Biochemist: The target is a Nocardioides protein of the haloacid dehalogenase superfamily, subfamily IA, variant 3, with third motif DD or ED.

Target sequence: MTATLAAVLWDMDGTLIDSEPIWIAQQFVLAEQHGATWSTEQGLALVGADMHDTARAMQAVGVDLDSVELVATLERAVIDSLRETVLWRPGARELLSALRQRGIPCAIATTSSHEMAELVASAAPDGAISVVVGSEDVTRTKPSPEPYLRAAELLGVRIEQCVAVEDSPNGLASAVASGAATVAVPNDAVLPEAGAFTTWPTLAGRTVADLAALLG

Starting nanobody: EVQLVESGGGVVQPGRSLRLSCAASGFIIIFNRMHWVRQAPGKGLEWIGNILSEEVSYYNPSLKSLVTISRDDSTNTLYLQMNSLRAEDTAIYYCARDMRPGKPGDDIKYFDSWGKGTLVTVSS

Co-folded model of the target and the binder:
């Protein structure tokens, strides 16, 4: 290996946690409250999207809230659900624990709110996630590399010594553009077949050594 | 089939500017790391720079003031803008792809796909 793994930078929704069903369920609830029809296909199309894109899509079907209120309503409902139970993706908690034991810091870089990211971080193995970068913490969201660059900056590490883990096209573009070594872990979104990233079908069974190997 | 096709080369007078293009097909440039490299007559390959996004680019320090790399994601095209050209900038200019998941680098031996190059001759 020519470089040491300094940190792992994690996408949250669909990568660390299985939150998309919760988001979609709350989109259905909100749409129904406003007499609008919503579909699973519409919800899945918004995976990895900026929350204002979600707001616009829901307004287009008849949700009568301004963008700020719509986003706040959905986020609060998802946060309340996560306070009851965090649904970790297979292997996510195990890998976080292994990284913690090796003294390798982790950050969340997410299009979701800072508060939601803090909640997920607090539910992770103790001390495993020391930095969160939510939507409020950046000027440009994914596919801009800013969330990952900001996460590395806050951890005090060089981006080229980091591994970023993603499940969405916008997130992959963001991670690749940051210069971090990039792993795709498919979930609900259709991903490009190839690019400057490695694809793992699952985090289950993956090790710190597997992550370090991506740096070369 | 992965292809990289450079264009825009030719004969140009010293002090002038030139923009080269690299049309990519068979892959999507935003999910990859793209580079420009040149080879002057009788010399080895010289890395010019790369582009990861509109916000992240790295350049050979000796060329940084003379070149700008950009891309058009909608046309899957990479560009090299060269200014204040000198006779020593005469070279074959190549675009190349780096598919490594690791850090962006200037280590040319790891570039997996190359164009055929376009000749730039700077002559009075």
């Amino acid at each position: 290996m020519t470089a040491t793994l300094a940190a792992v930078l994690w996408d949250m929704d669909g990568t660390l946690i299985d939150s998309e069903p919760i988001w979609i369920a709350q989109q259905f609830v909100l749409a129904e409250q406003h007499g609008a029809t919503w579909s699973t296909e519409q919800g899945l199309a918004l995976v990895g999207a900026d929350m204002h894109d979600t707001a616009r899509a829901m307004q287009a079907v008849g949700v009568d809230l301004d963008s700020v209120e719509l986003v706040a309503t959905l986020e609060r409902a998802v946060i309340d659900s996560l306070r009851e139970t965090v649904l970790w993706r297979p292997g996510a908690r195990e890998l976080l624990s292994a990284l913690r034991q090796r003294g390798i810091p982790c950050a969340i870089a997410t299009t979701s709110s800072h508060e939601m990211a803090e909640l997920v971080a607090s539910a992770a193995p103790d001390g495993a996630i020391s930095v969160v970068v939510g939507s409020e913490d950046v000027t440009r969201t994914k596919p801009s590399p800013e969330p990952y660059l900001r996460a590395a900056e806050l951890l005090g590490v060089r981006i080229e010594q980091c591994v970023a883990v993603e499940d969405s096209p916008n997130g992959l573009a963001s991670a690749v553009a940051s210069g971090a070594a990039t792993v795709a872990v498919p979930n609900d979104a259709v991903l490009p077949e190839a690019g400057a990233f490695t694809t793992w079908p699952t985090l289950a069974g993956r090790t710190v050594a597997d992550l370090a190997a991506l740096l070369g | 089939e992965v292809q990289l096709v450079e264009s825009g080369g030719g004969v140009v007078q010293p002090g002038r500017s030139l923009r080269l293009s690299c049309a990519a097909s068979g892959f999507i440039i935003i999910f990859n790391r793209m580079h420009w490299v040149r080879q002057a007559p009788g010399k080895g390959l010289e890395w010019i720079g790369n582009i990861l996004s509109e916000e992240v680019s790295y350049y050979n320090p000796s060329l940084k003031s003379l070149v700008t790399i950009s891309r058009d994601d909608s046309t899957n095209t990479l560009y090299l803008q060269m200014n204040s050209l000198r006779a020593e900038d005469t070279a074959i200019y190549y675009c190349a792809r780096d598919m490594r998941p690791g850090k962006p680098g200037d280590d040319i031996k790891y570039f997996d796909s190359w164009g055929k190059g376009t000749l730039v001759t700077v002559s009075s």

Structural biologist: Every structure and effect on binding described here comes from prediction, not from laboratory measurement.

Biochemist: Numbering each chain sequentially, does the nanobody replacement D98E weaken or strengthen its grip?

Structural biologist: It is predicted to weaken it, so the starting design remains the parent. D98, in CDR3, only grazes target A196, and the mutant has no reliable placement. So faint a contact doesn't explain the cost of one extra methylene.

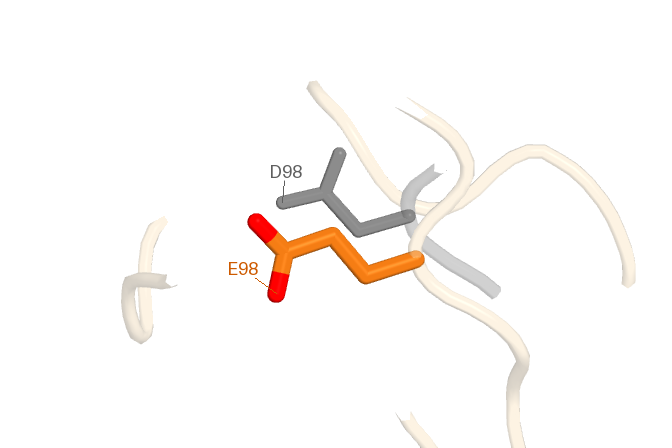
D98E is shown with the old side chain gray and the new one orange, with no target residue (blue in close-ups) near enough to draw. Dashes in these pictures mark polar contacts in a single prediction; only those that persist from model to model count as bonds in the text.

Biochemist: Weaker or stronger: the binder with I28E and F31Y?

Structural biologist: Far weaker, as modelled. In CDR1, I28 has no steady target contact, while F31 rests against target P169, L172, A173 and P192 and makes a backbone hydrogen bond with A196. The mutant's position is uncertain. Both replacements add polarity, but neither can be blamed alone.

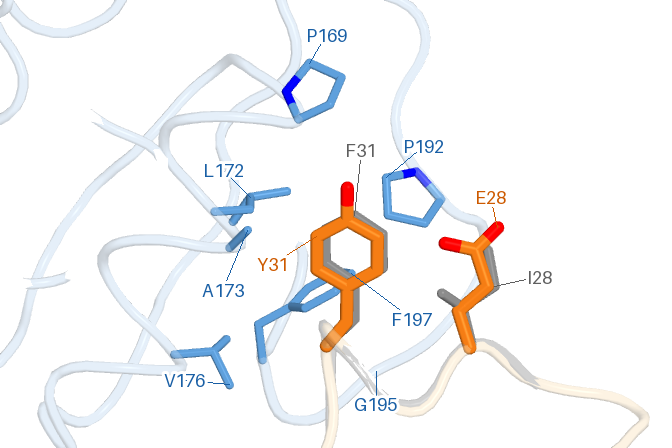
The I28E and F31Y mutant is laid onto the parent's pose beside target P169, L172, A173 and P192.

Biochemist: What's the effect of F31V with R100L on binding?

Structural biologist: Negative, and strongly so in the prediction. No dependable pose emerges. Valine may be too small to cover the nonpolar patch under the binder's F31, though the mutant also loses CDR3's R100, which brushes target A196.

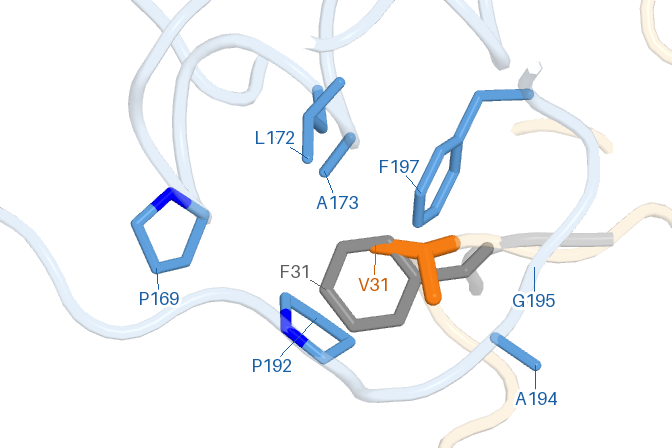
F31V is shown with target P169, L172, A173 and P192.

Biochemist: Should I expect F31E with G102F to leave binding intact, or change it?

Structural biologist: Expect a change, much for the worse. Glutamate would bring a charge to that same nonpolar patch, and phenylalanine adds bulk where CDR3's G102 just reaches target A181 and L214. Either could explain why the mutant has no clear placement.

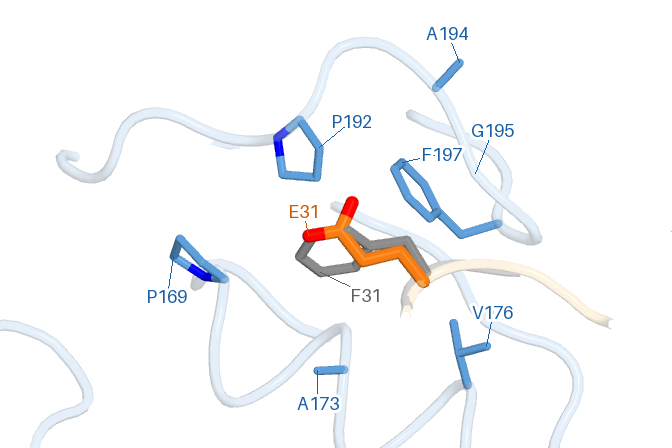
F31E is laid onto the parent's pose near target P169, A173, V176 and P192.

Biochemist: Compare the E55V mutant with the parent: which binds more tightly?

Structural biologist: The parent, by prediction. Its E55, in CDR2, forms a salt bridge with target R140, hydrogen bonds to S144 and leans on P145. Valine can make neither polar interaction, and the mutant's pose is unresolved. Those bonds seem to outweigh any repulsion from the target's nearby E146.

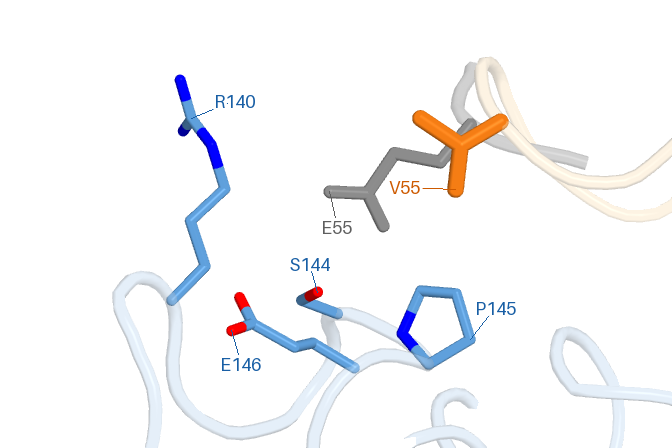
E55V is shown with target R140, S144, P145 and E146.

Biochemist: Does M99S weaken or strengthen the grip?

Structural biologist: It strengthens the predicted grip, and this mutant becomes the parent. M99, in CDR3, lies against target G195, whereas serine only skims G195, A196 and F197. A small side chain may let the two loops fit together more comfortably.

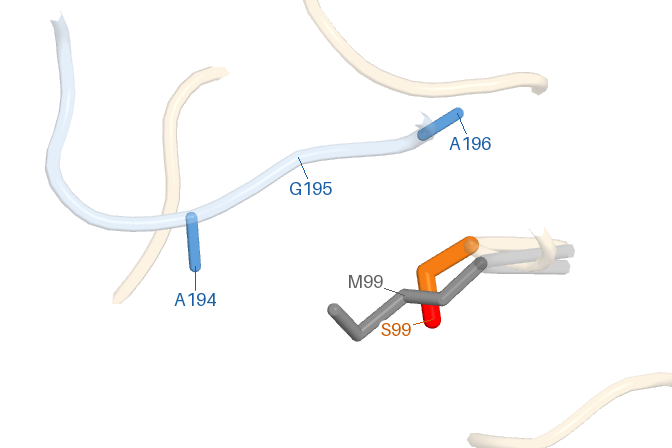
M99S is shown with target A194, G195 and A196.

Biochemist: Weaker or stronger with P101H?

Structural biologist: Much weaker, computationally. P101, in CDR3, makes a backbone hydrogen bond with target T182 and nestles against F197 and T198. With histidine, the binder cannot be placed reliably. Proline's compact ring probably both fits the space and holds the backbone ready for that bond.

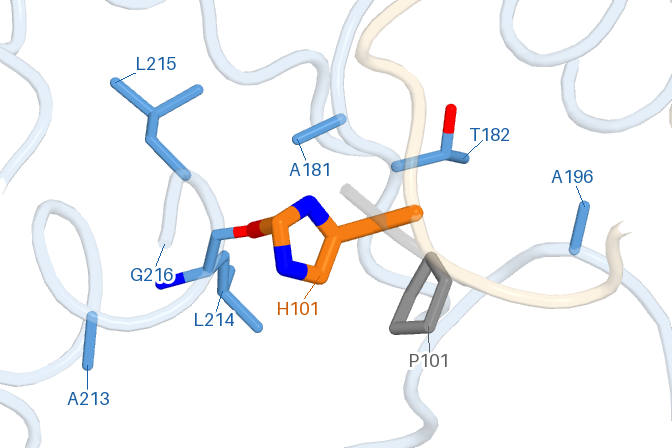
P101H is shown with target A181, T182, A196 and L214.

Biochemist: What's the effect of K103P?

Structural biologist: Positive, by a large predicted margin, and it is carried forward. In CDR3, lysine lies against target E160 without an evident salt bridge. Proline keeps that contact and adds target L215. The binder's R33 also gains packing against target V176 and a hydrogen bond to its backbone. Proline may stiffen the loop and help seat the whole binder.

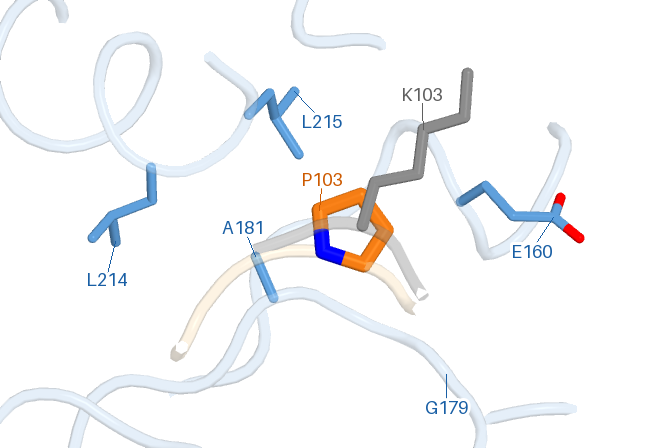
K103P is shown with target E160, G179, L214 and L215.

Biochemist: Should I expect R33L to leave binding intact, or change it?

Structural biologist: Expect a large change for the worse. R33, in CDR1, hydrogen bonds to the backbone of target V176 and A180 and touches V176 and A196. Leucine's side chain cannot donate such bonds, which may be why no convincing pose emerges.

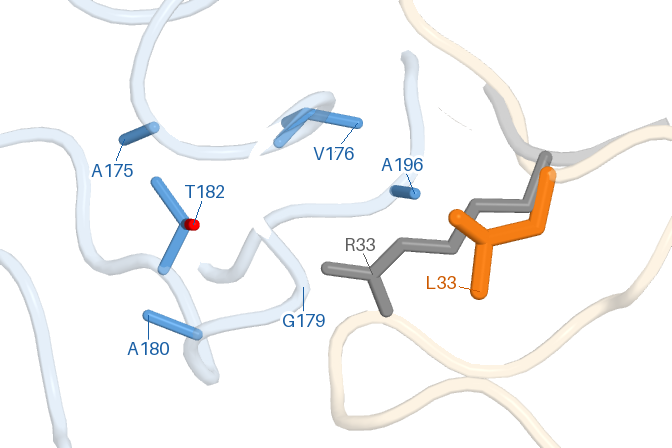
R33L is shown with target V176, A180 and A196.

Biochemist: Which binds more tightly, the parent or the mutant with E55Y and R100L?

Structural biologist: The parent, by a wide computed margin. The mutant's placement is doubtful. Tyrosine cannot reproduce the salt bridge to target R140, a plausible cost given E55V. R100L never appears alone, so its share is unknown.

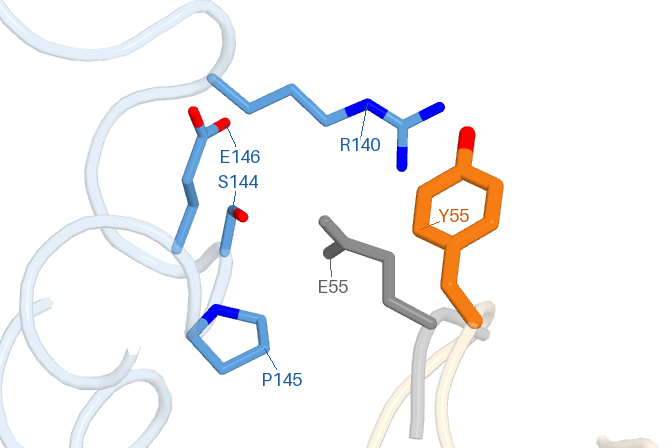
E55Y is laid onto the parent's pose beside target R140, S144, P145 and E146.

Biochemist: Does R33F weaken or strengthen the grip?

Structural biologist: It greatly weakens the modelled grip. Phenylalanine still touches target V176 and A196, but the hydrogen bonds to the target backbone vanish. The binder's P101 also loses target T198, and its E55 is no longer close to target E146. Taken with R33L, this suggests that nonpolar bulk cannot stand in for arginine's hydrogen bonds.

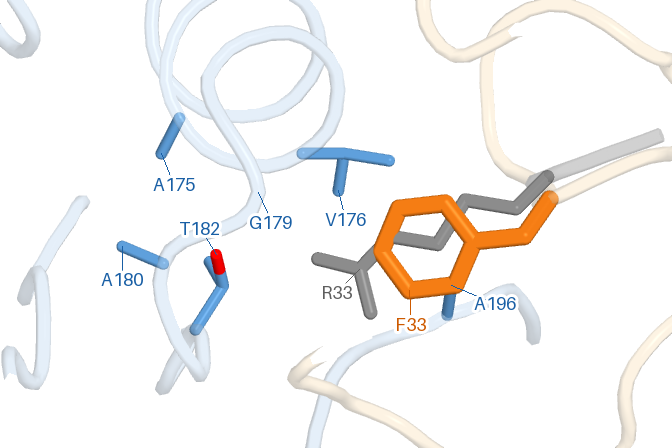
R33F is shown with target V176, A180 and A196.

Biochemist: Weaker or stronger: the binder with S99Y?

Structural biologist: Far weaker, by prediction. Like serine, tyrosine only grazes target G195 and A196, and it loses the light touch on F197. That small difference hardly explains the drop, but serine outranks both methionine and tyrosine, so room here is probably limited.

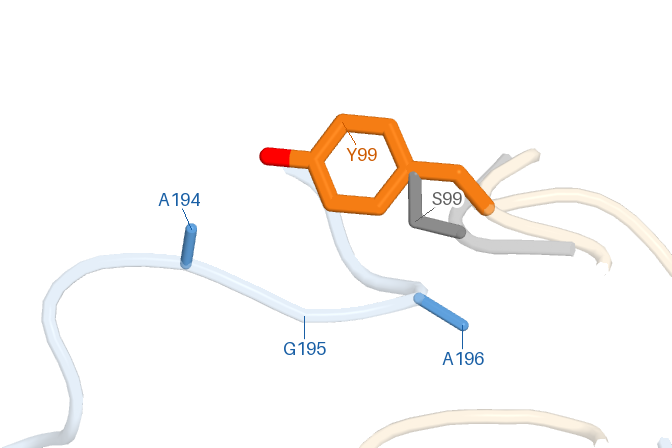
S99Y is shown with target A194, G195 and A196.

Biochemist: What's the effect of F31Y with G105T?

Structural biologist: Positive, as computed, and both enter the parent. Y31 keeps phenylalanine's contacts and adds a hydrogen bond to the backbone of target P169, while the binder's R33 loses its packing against target A196. CDR3 position 105 has no steady target contact before or after. The new bond may help, but the replacements aren't separated, and F31Y fares far worse alongside I28E in the starting design. Its companion or the surrounding sequence evidently matters.

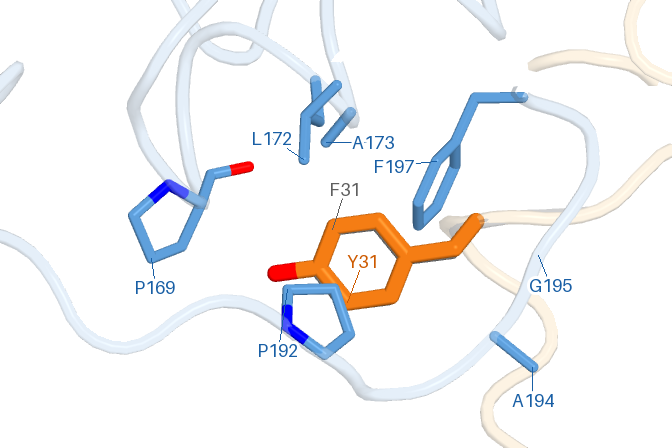
F31Y is shown with target P169, L172, A173 and P192.

Biochemist: Should I expect Y31P with E54L to leave binding intact, or change it?

Structural biologist: Expect it to become far worse. The mutant has no trustworthy pose. Proline removes the aromatic ring, its hydroxyl and the backbone NH, possibly disrupting the bond to target A196 too. CDR2's E54 only brushes target R140, though losing its charge could contribute.

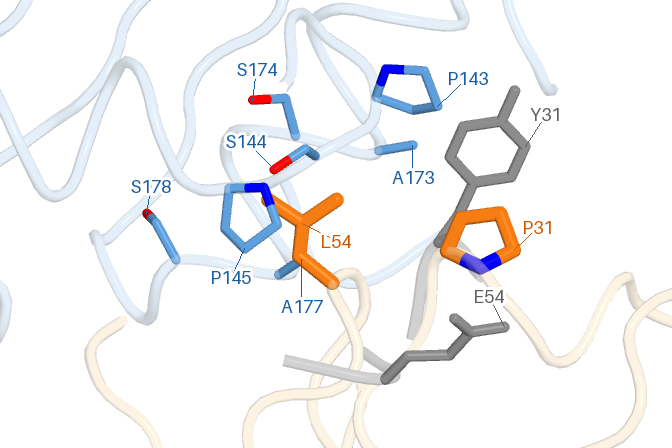
The Y31P and E54L mutant is laid onto the parent's pose near target S144, P145, A173 and A177.

Biochemist: Compare the P101L mutant with the parent: which binds more tightly?

Structural biologist: The parent is predicted to, by far. Its P101 sits against target F197, T198 and now L214. Leucine loses the backbone bond to target T182 and merely skims that residue and G195 through T198. The binder's Y31 also loses its bond to target P169. As with histidine, the loop may lose a shape that proline supports.

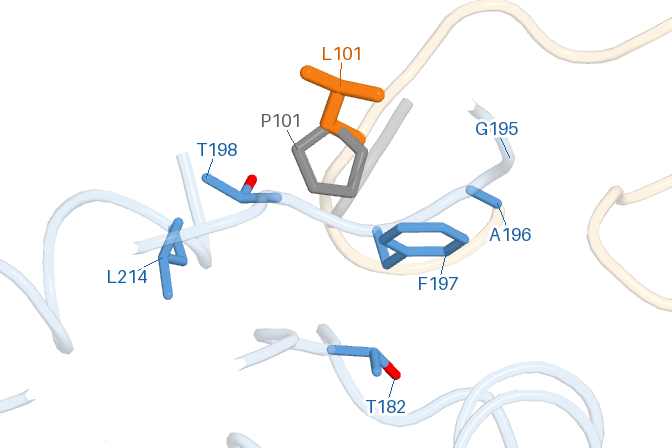
P101L is shown with target T182, F197, T198 and L214.

Biochemist: Which design ranks best overall?

Structural biologist: The one carrying F31Y, M99S, K103P and G105T. Its predicted binding is far better than the starting design's, and its interface is modelled with confidence.

Final nanobody: EVQLVESGGGVVQPGRSLRLSCAASGFIIIYNRMHWVRQAPGKGLEWIGNILSEEVSYYNPSLKSLVTISRDDSTNTLYLQMNSLRAEDTAIYYCARDSRPGPPTDDIKYFDSWGKGTLVTVSS

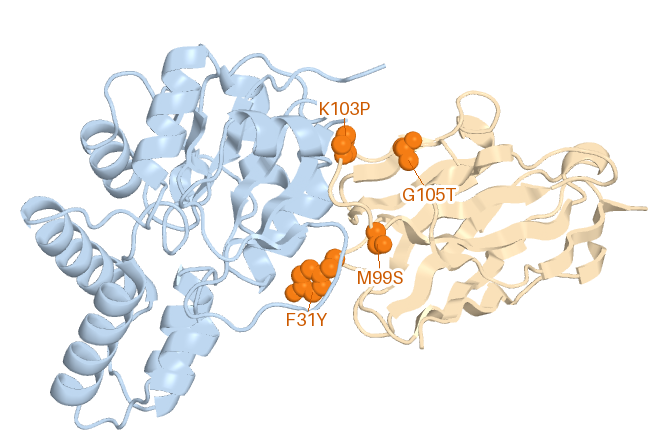
The final complex is shown with the target pale blue, the binder pale orange and the side chains that differ from the start as orange spheres.

Biochemist: What does this target want from a binder?

Structural biologist: In CDR1, the predictions favor an aromatic ring at position 31 against target P169, L172, A173 and P192, with tyrosine offering an extra hydrogen bond. They also favor arginine at 33, bonding to the backbone of target V176 and A180. In CDR2, they favor glutamate at 55 for target R140 and S144. The binder's L52 touches target A177, and its S53 and V56 touch target P145, though alternatives there are untested.

In CDR3, they favor aspartate over glutamate at 98, a small residue at 99, proline at 101 by target T182 and F197, and proline at 103 by target E160 and L215. The binder's unchanged P104 rests on target G179.

They argue against bulk at binder position 99, replacing proline at 101, or trading the charged side chains at 33 and 55 for hydrophobic ones. Losing the aromatic ring at 31 also looks costly, though that evidence comes only from double replacements.